Replacements in a nanobody directed at a bacterial ribosome-associated protein

The target was a bacterial ribosome-associated protein, or possibly one domain of it.

Target sequence: MSEAEERPNEGETIQLDKFLKLADLAESGGAAKHLVRSGAIRVNGEVETRRGRKLKHGDVVNVNGEDFVIETTPDTGEADEEAPES

Starting nanobody, numbered sequentially along the chain: QVQLQESGGGLVQAGGSLRLSCAASGRTSSLKTYGWFRQAPGKEREFVTAIVRRSGYANYADSVKGRFTISRDNAKNTAYLQMNSLKPEDTAVYYCAGGDRGLGTTPERYDYWGQGTQVTVSS

This is the structural model for those sequences.
Amino acid sequence: MSEAEERPNEGETIQLDKFLKLADLAESGGAAKHLVRSGAIRVNGEVETRRGRKLKHGDVVNVNGEDFVIETTPDTGEADEEAPES
Amino acid sequence: QVQLQESGGGLVQAGGSLRLSCAASGRTSSLKTYGWFRQAPGKEREFVTAIVRRSGYANYADSVKGRFTISRDNAKNTAYLQMNSLKPEDTAVYYCAGGDRGLGTTPERYDYWGQGTQVTVSS
Repeated sequence: MSEAEERPNEGETIQLDKFLKLADLAESGGAAKHLVRSGAIRVNGEVETRRGRKLKHGDVVNVNGEDFVIETTPDTGEADEEAPES
Repeated sequence: QVQLQESGGGLVQAGGSLRLSCAASGRTSSLKTYGWFRQAPGKEREFVTAIVRRSGYANYADSVKGRFTISRDNAKNTAYLQMNSLKPEDTAVYYCAGGDRGLGTTPERYDYWGQGTQVTVSS
């Protein structure tokens, strides 16, 4: 794959379990899966038990009573995170 | 023990911009999240935005979405809040918060707090 596929912002959706890990609301994939399957998560007001549920920009995920509006524009800051402090 | 220090507040006219900084020091290895909260006179402290240090994932209150941007520089242990298109109702003391837990939208989710910086938006 020498053409290094252009990486469009395919993160326009994010899987529910990945969101939970990115938000540090779950420590691992297993923990995220358990949390979703327990019924503690709502998406747009409805209980969601599928950990692979695809979330779109603007979806509202409720985790234990807290609402989070999903942002699919990736800005992890990882590329600059290694810069040493001056 | 983590210490947080805000800077960048001030007086600005409506439609203007300000950039707040929050420098973290001390035992920051357990710090997972930076948050920004604000409190106007006579009102409860309100969630504005938060960012996860490791991933850069951020969440915003509806009232600031599209106008405010949170970011962080992990090498400097610093979070930033870029505030654009400011309105008089954004007038408040802005508090930086830090937490050893994942993303949260309530003050109880945060363990460390700065002293606050005043932002005043005149019409």

All structures and effects on binding were predicted by computation, and none was measured.

Trial 1. The replacements G56N in CDR2 and L103F in CDR3 were predicted to diminish binding greatly relative to the starting nanobody, which remained the parent. G56 had only grazed target T76, whereas L103 had packed against target A23 and F68 and shared a backbone hydrogen bond with that alanine. The variant could not be placed reliably on the target. A rigid ring may have fitted poorly where leucine sat, but the loss of glycine could also have been responsible.

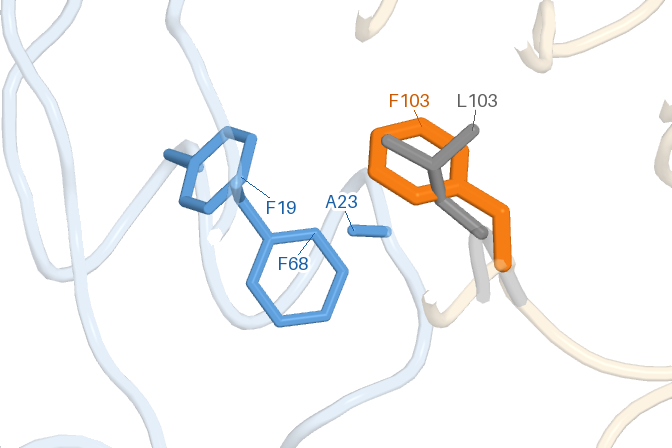
L103F beside target F19, A23 and F68, with the old side chain in gray, the new one in orange and target residues in blue. In every panel, a dashed line is a polar contact in that particular model; the text counts only contacts that most of the models share.

Trial 2. With G56Q and N59L, both in CDR2, predicted binding was sharply reduced. N59 had hydrogen-bonded to the backbone of target V69, which a leucine side chain cannot do. No dependable pose emerged. Since this trial also removed G56, the loop may have needed the backbone freedom of glycine.

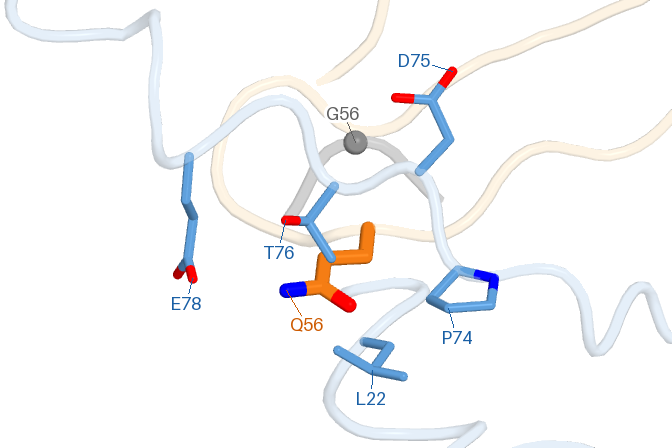
G56Q overlaid on the parent's pose, near target L22, P74, D75 and T76.

Trial 3. Combining S55W in CDR2 with L103I was predicted to be damaging. S55 had rested against target L22 and hydrogen-bonded to its backbone, a close approach suited to a small polar residue. The variant's placement was uncertain. Tryptophan may have been too bulky, and isoleucine, which branches nearer the backbone, may not have reproduced leucine's fit against target A23 and F68.

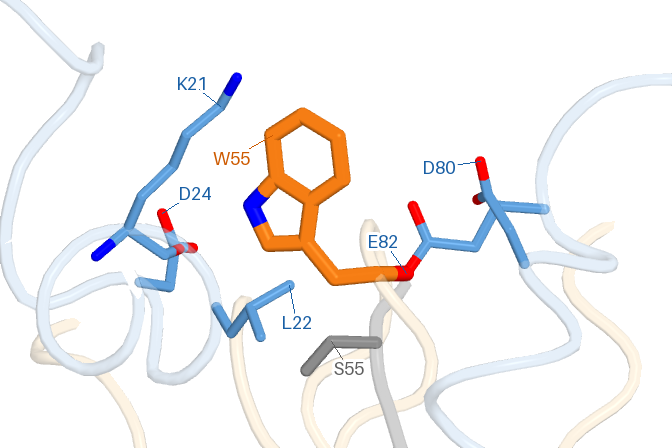
S55W with target K21, L22 and D24.

Trial 4. A58D and N59K in CDR2, together with G104S in CDR3, were predicted to boost binding, and this variant became the parent. K59 kept the hydrogen bond to the target V69 backbone and added a salt bridge to target E71. S104 hydrogen-bonded to target E66, which glycine had scarcely reached, while D58 made no persistent contact. The pose shifted: binder K32 gained packing on target D24, and binder R109 traded packing on target E66 for a hydrogen bond to the target N64 backbone. Binder T105 lost its packing on target F68, and binder D62 came near the like-charged target E71. The new bonds to the two glutamates plausibly outweighed these costs, although no replacement was tested alone.

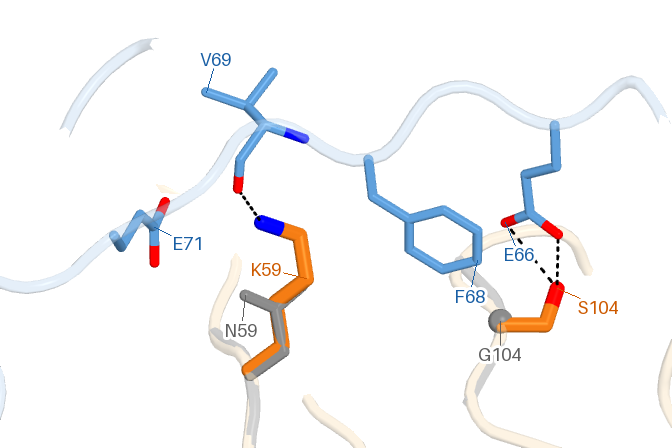
N59K and G104S with target E66, F68, V69 and E71, the earlier binder overlaid on the variant's pose.

Trial 5. The set R54F, D58L and L103R was predicted to be highly damaging. In CDR2, R54 had formed a salt bridge with target D24 and a hydrogen bond to the target K21 backbone, neither of which a phenyl ring could supply. L103R put a charge where leucine had met the nonpolar target A23 and F68. Either mismatch could explain why no reliable complex was obtained; D58 had no lasting contact to lose.

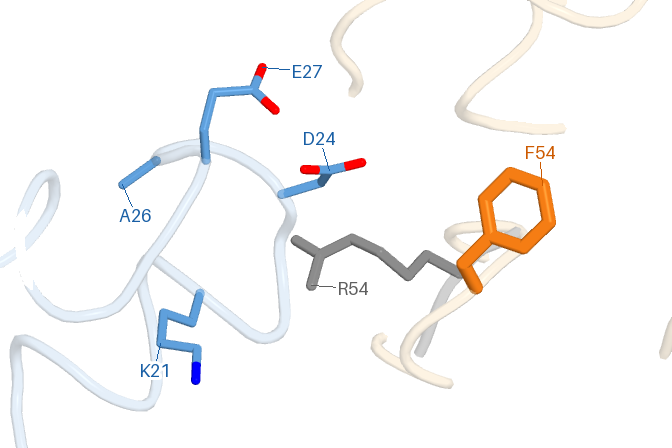
R54F superposed on the parent's pose, with target K21, D24, A26 and E27.

Trial 6. Y57L in CDR2 and T105H in CDR3 greatly reduced predicted binding. Y57 had lain across target F19, L22 and A23, a hydrophobic helical patch, and T105 had hydrogen-bonded to target E66 through both backbone and side chain. Leucine may have covered the patch less well than a broad aromatic ring, but the variant had no trustworthy pose and this trial did not separate the two changes.

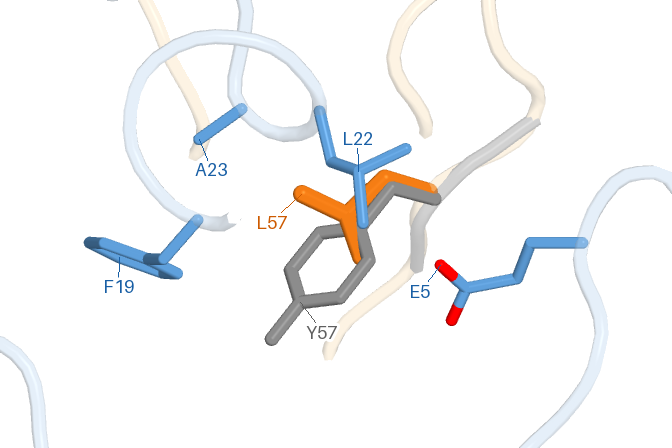
Y57L overlaid on the parent's pose, beside target F19, L22 and A23.

Trial 7. V52M in CDR2 and T106A in CDR3 were predicted to diminish binding. V52 had packed against target A23 and D24, whereas M52 met target V69 in a different pose. Alanine also gave up the hydrogen bond from T106 to target E66. The longer methionine may not have fitted valine's space, and the lost bond may have eased the rearrangement.

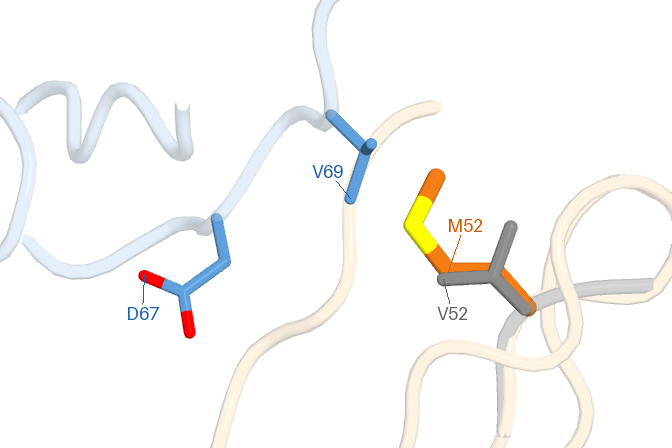
V52M with target D67 and V69, the earlier binder overlaid on the variant's pose.

Trial 8. After the replacements Y57R and K59E, predicted binding was severely reduced. Arginine put a charge in place of the ring that had covered target F19, L22 and A23. Glutamate reversed the charge that had paired with target E71, probably turning attraction into repulsion. Both explanations rested on the parent's contacts, because the variant could not be positioned with confidence.

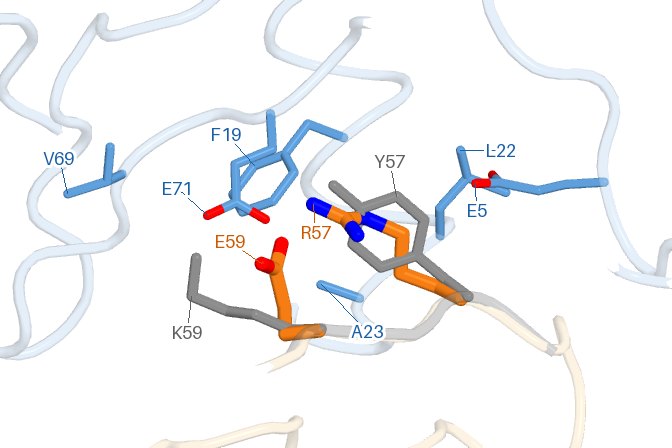
Y57R and K59E on the parent's pose, with target F19, L22, A23, V69 and E71.

Trial 9. K32D in CDR1, paired with G56Q, was predicted to be very damaging. K32 had packed against target D24 and formed a salt bridge with target E27, so aspartate would have faced two acidic residues. G56 had no stable contact, yet all three variants that replaced it lacked a reliable pose. This was consistent with a role in loop shape, although each carried a second change.

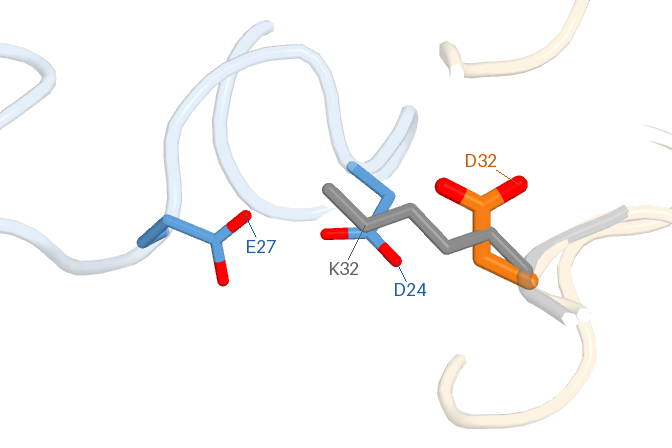
K32D superposed on the parent's pose, next to target D24 and E27.

Trial 10. V52T, D58A and S104G together were predicted to diminish binding substantially. The last two restored starting residues, removing the serine hydroxyl that had bonded to target E66. Threonine resembles valine in shape but would have brought a polar group against target A23. Since A58 and G104 had been compatible with a defined pose in the starting nanobody, the absence of one here cast some suspicion on V52T.

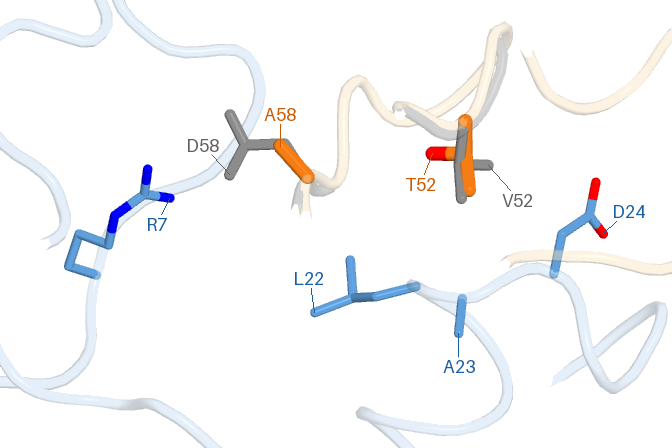
V52T and D58A on the parent's pose, with target R7, L22, A23 and D24.

Trial 11. With S55W and L103M, predicted binding was greatly reduced. Tryptophan again removed the small hydroxyl-bearing residue beside target L22, while flexible methionine replaced the leucine against target A23 and F68. No convincing pose was found. Crowding at position 55 would fit both this result and trial 3, though L103 changed in each.

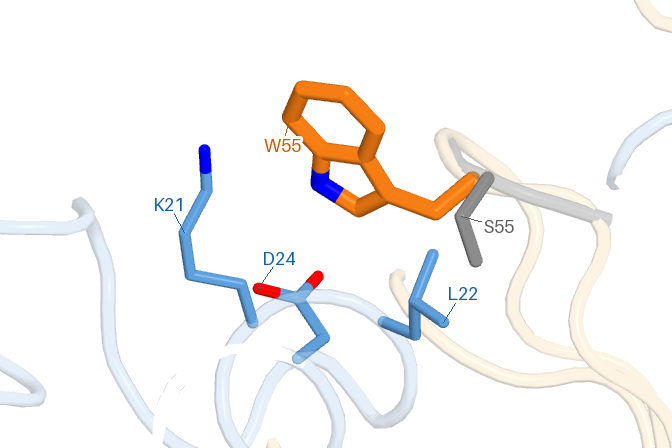
S55W overlaid on the parent's pose, near target K21, L22 and D24.

Trial 12. The CDR2 pair V52Y and S55R was predicted to be strongly damaging. The two original residues were small and had sat directly against target L22, A23 and D24. The variant's orientation was unresolved, but enlarging both side chains probably kept the loop from approaching this stretch.

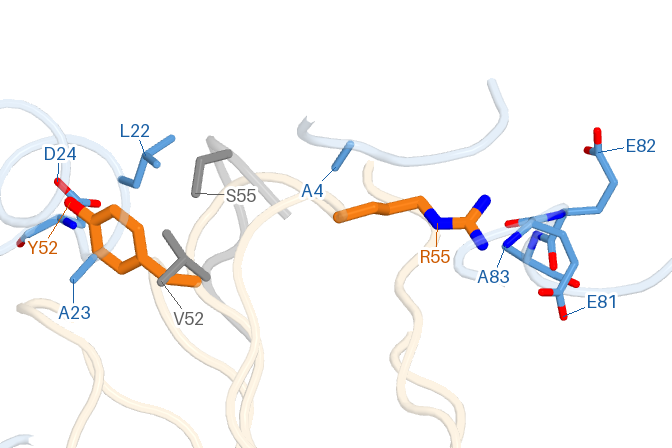
V52Y and S55R on the parent's pose, with target residues including L22, A23 and D24.

Trial 13. D58P with T105H improved predicted binding, and both were carried forward. H105 retained the backbone hydrogen bond to target E66 and exchanged threonine's side-chain bond for packing on that glutamate and a hydrogen bond to the target D67 backbone. P58 made no steady contact but may have stiffened CDR2. Elsewhere, binder K32 lost its salt bridge to target E27, and binder D62 no longer lay close to target E71. Because T105H was accommodated here, Y57L became the likelier cause of the loss in trial 6.

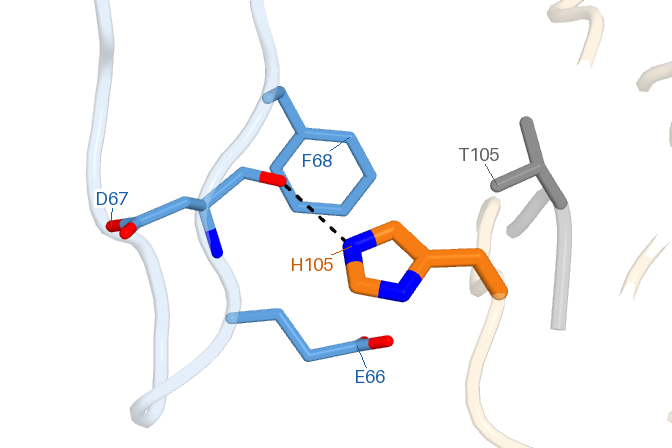
T105H with target E66, D67 and F68.

Trial 14. K59I and the CDR3 replacement P107E were predicted to be advantageous, giving the next parent. By this stage K59 had been hydrogen-bonded to the target V69 backbone without its earlier salt bridge. Isoleucine instead packed against target F68, and covering that ring may have been worth more than the polar bond. Position 107 had no persistent target contact before or after, so the contacts did not explain any contribution from P107E.

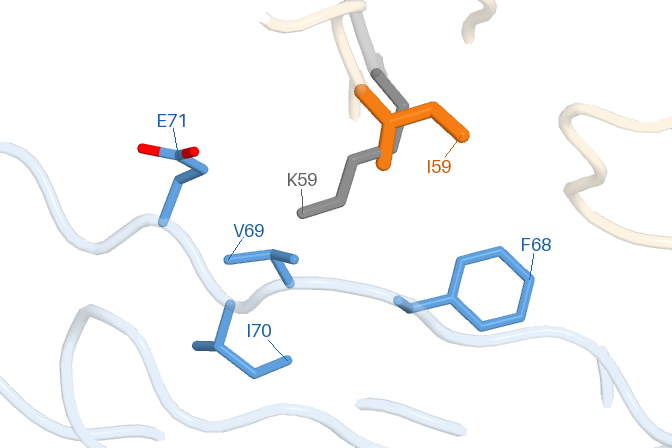
K59I with target F68, V69, I70 and E71.

Trial 15. V52S and the CDR3 replacement G102K were predicted to diminish binding sharply. Serine offered less nonpolar surface than the valine that had packed on target A23 and D24. G102 had lightly brushed target A23, D24 and L25, where there may have been no room for lysine despite the nearby negative charge. The modelled complex was too uncertain to distinguish these effects.

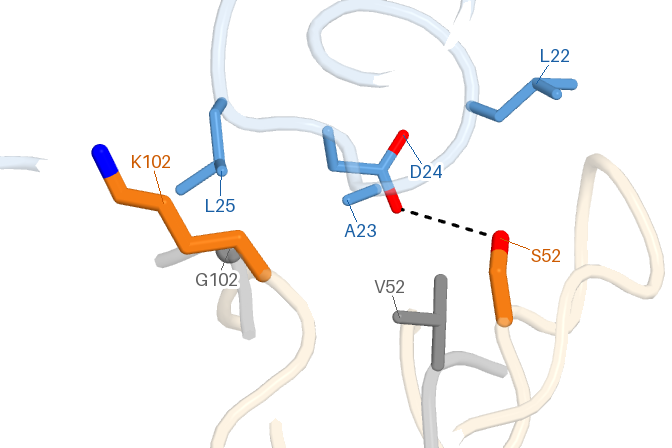
G102K and V52S with target L22, A23, D24 and L25.

Trial 16. When V52Y was combined with S55W, predicted binding was far lower than the parent's. Two large aromatic residues replaced the compact pair against target L22, A23 and D24, and no reliable pose remained. As in trial 12, the likely difficulty was lack of space, which added hydrophobic surface could not offset.

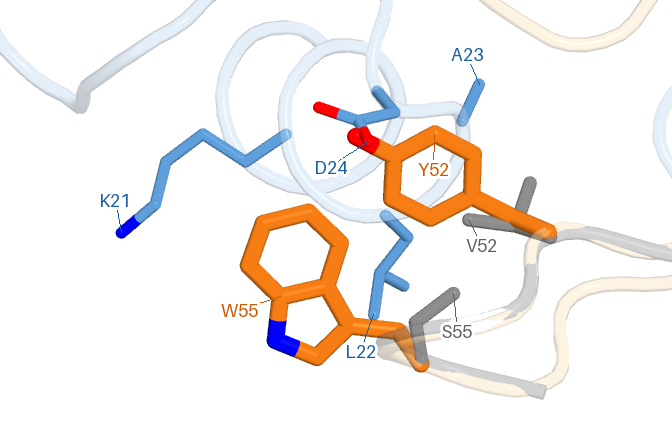
S55W and V52Y superposed on the parent's pose, with target K21, L22, A23 and D24.

Trial 17. The combination of K32R, Y57G and L103Y was predicted to be severely damaging. Arginine preserved the charge of K32, which in this parent again paired with target E27. Glycine, however, deleted the ring covering target F19 and L22, and tyrosine brought a larger, more polar group to target A23 and F68. These two seemed the likelier causes, although the variant could not be placed well enough to tell.

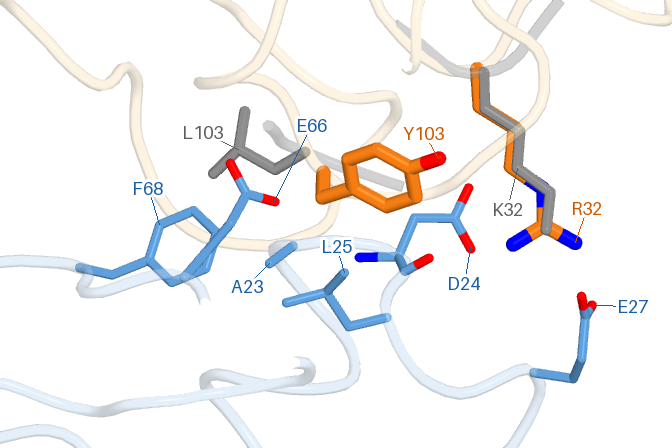
L103Y and K32R on the parent's pose, with target A23, D24, E27 and F68.

Trial 18. I59F, L103G and T106L reduced predicted binding, and the parent was kept. In a shifted pose, F59 reached target F19 and A23 as well as F68. G103 kept the backbone hydrogen bond to target A23 but lost leucine's packing, and L106 merely rested against target E66, to which threonine had made two hydrogen bonds. The wider reach of F59 apparently did not compensate for the losses in CDR3.

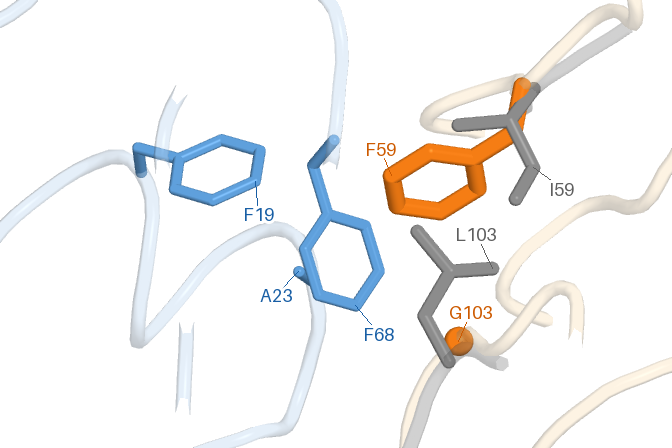
L103G and I59F with target F19, A23 and F68.

The best design overall came from trial 14 and differed from the starting nanobody by A58P, N59I, G104S, T105H and P107E. Its predicted binding was greatly improved over the start, and its interface was modelled with confidence.

Final sequence: QVQLQESGGGLVQAGGSLRLSCAASGRTSSLKTYGWFRQAPGKEREFVTAIVRRSGYPIYADSVKGRFTISRDNAKNTAYLQMNSLKPEDTAVYYCAGGDRGLSHTEERYDYWGQGTQVTVSS

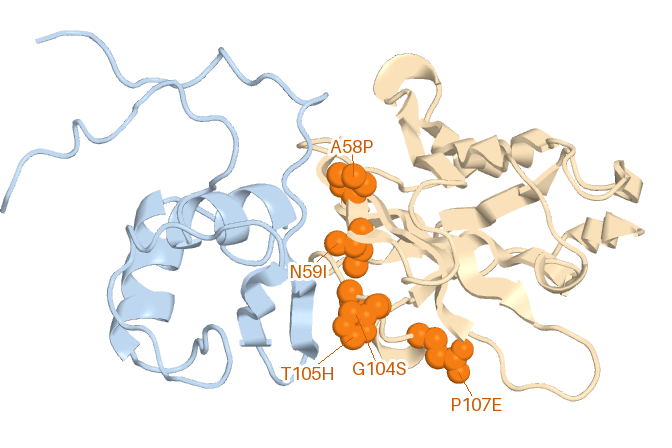
The whole final complex, with the target in pale blue, the binder in pale orange and side chains that differ from the start as orange spheres.

The predictions favored a binder that covered the target's hydrophobic F19, L22, A23 and F68 with closely fitting side chains. In the nanobody, these were an aromatic ring at 57, a compact valine at 52, isoleucine at 59 and leucine at 103, whose backbone also bonded to target A23. A small hydrogen-bonding residue at binder position 55 suited the backbone of target L22.

Around this core, the predictions favored polar partners for the target's acidic residues. Binder K32 and framework K65 paired with target E27 and E71, respectively, while binder S104, H105 and T106 all hydrogen-bonded to target E66. Binder P58 and E107 accompanied gains without steady contacts, and their individual value remained unknown.

The changes to avoid, judging from these computed combinations, were larger or more polar residues at binder position 52, bulk at 55, loss of the ring at 57 and acidic residues at 32 or 59. Variants that replaced L103, G56 or G102, or removed the hydroxyl at 104 or 106, were also disfavored. Because every trial changed more than one residue, these preferences were inferences, best supported where several different variants agreed.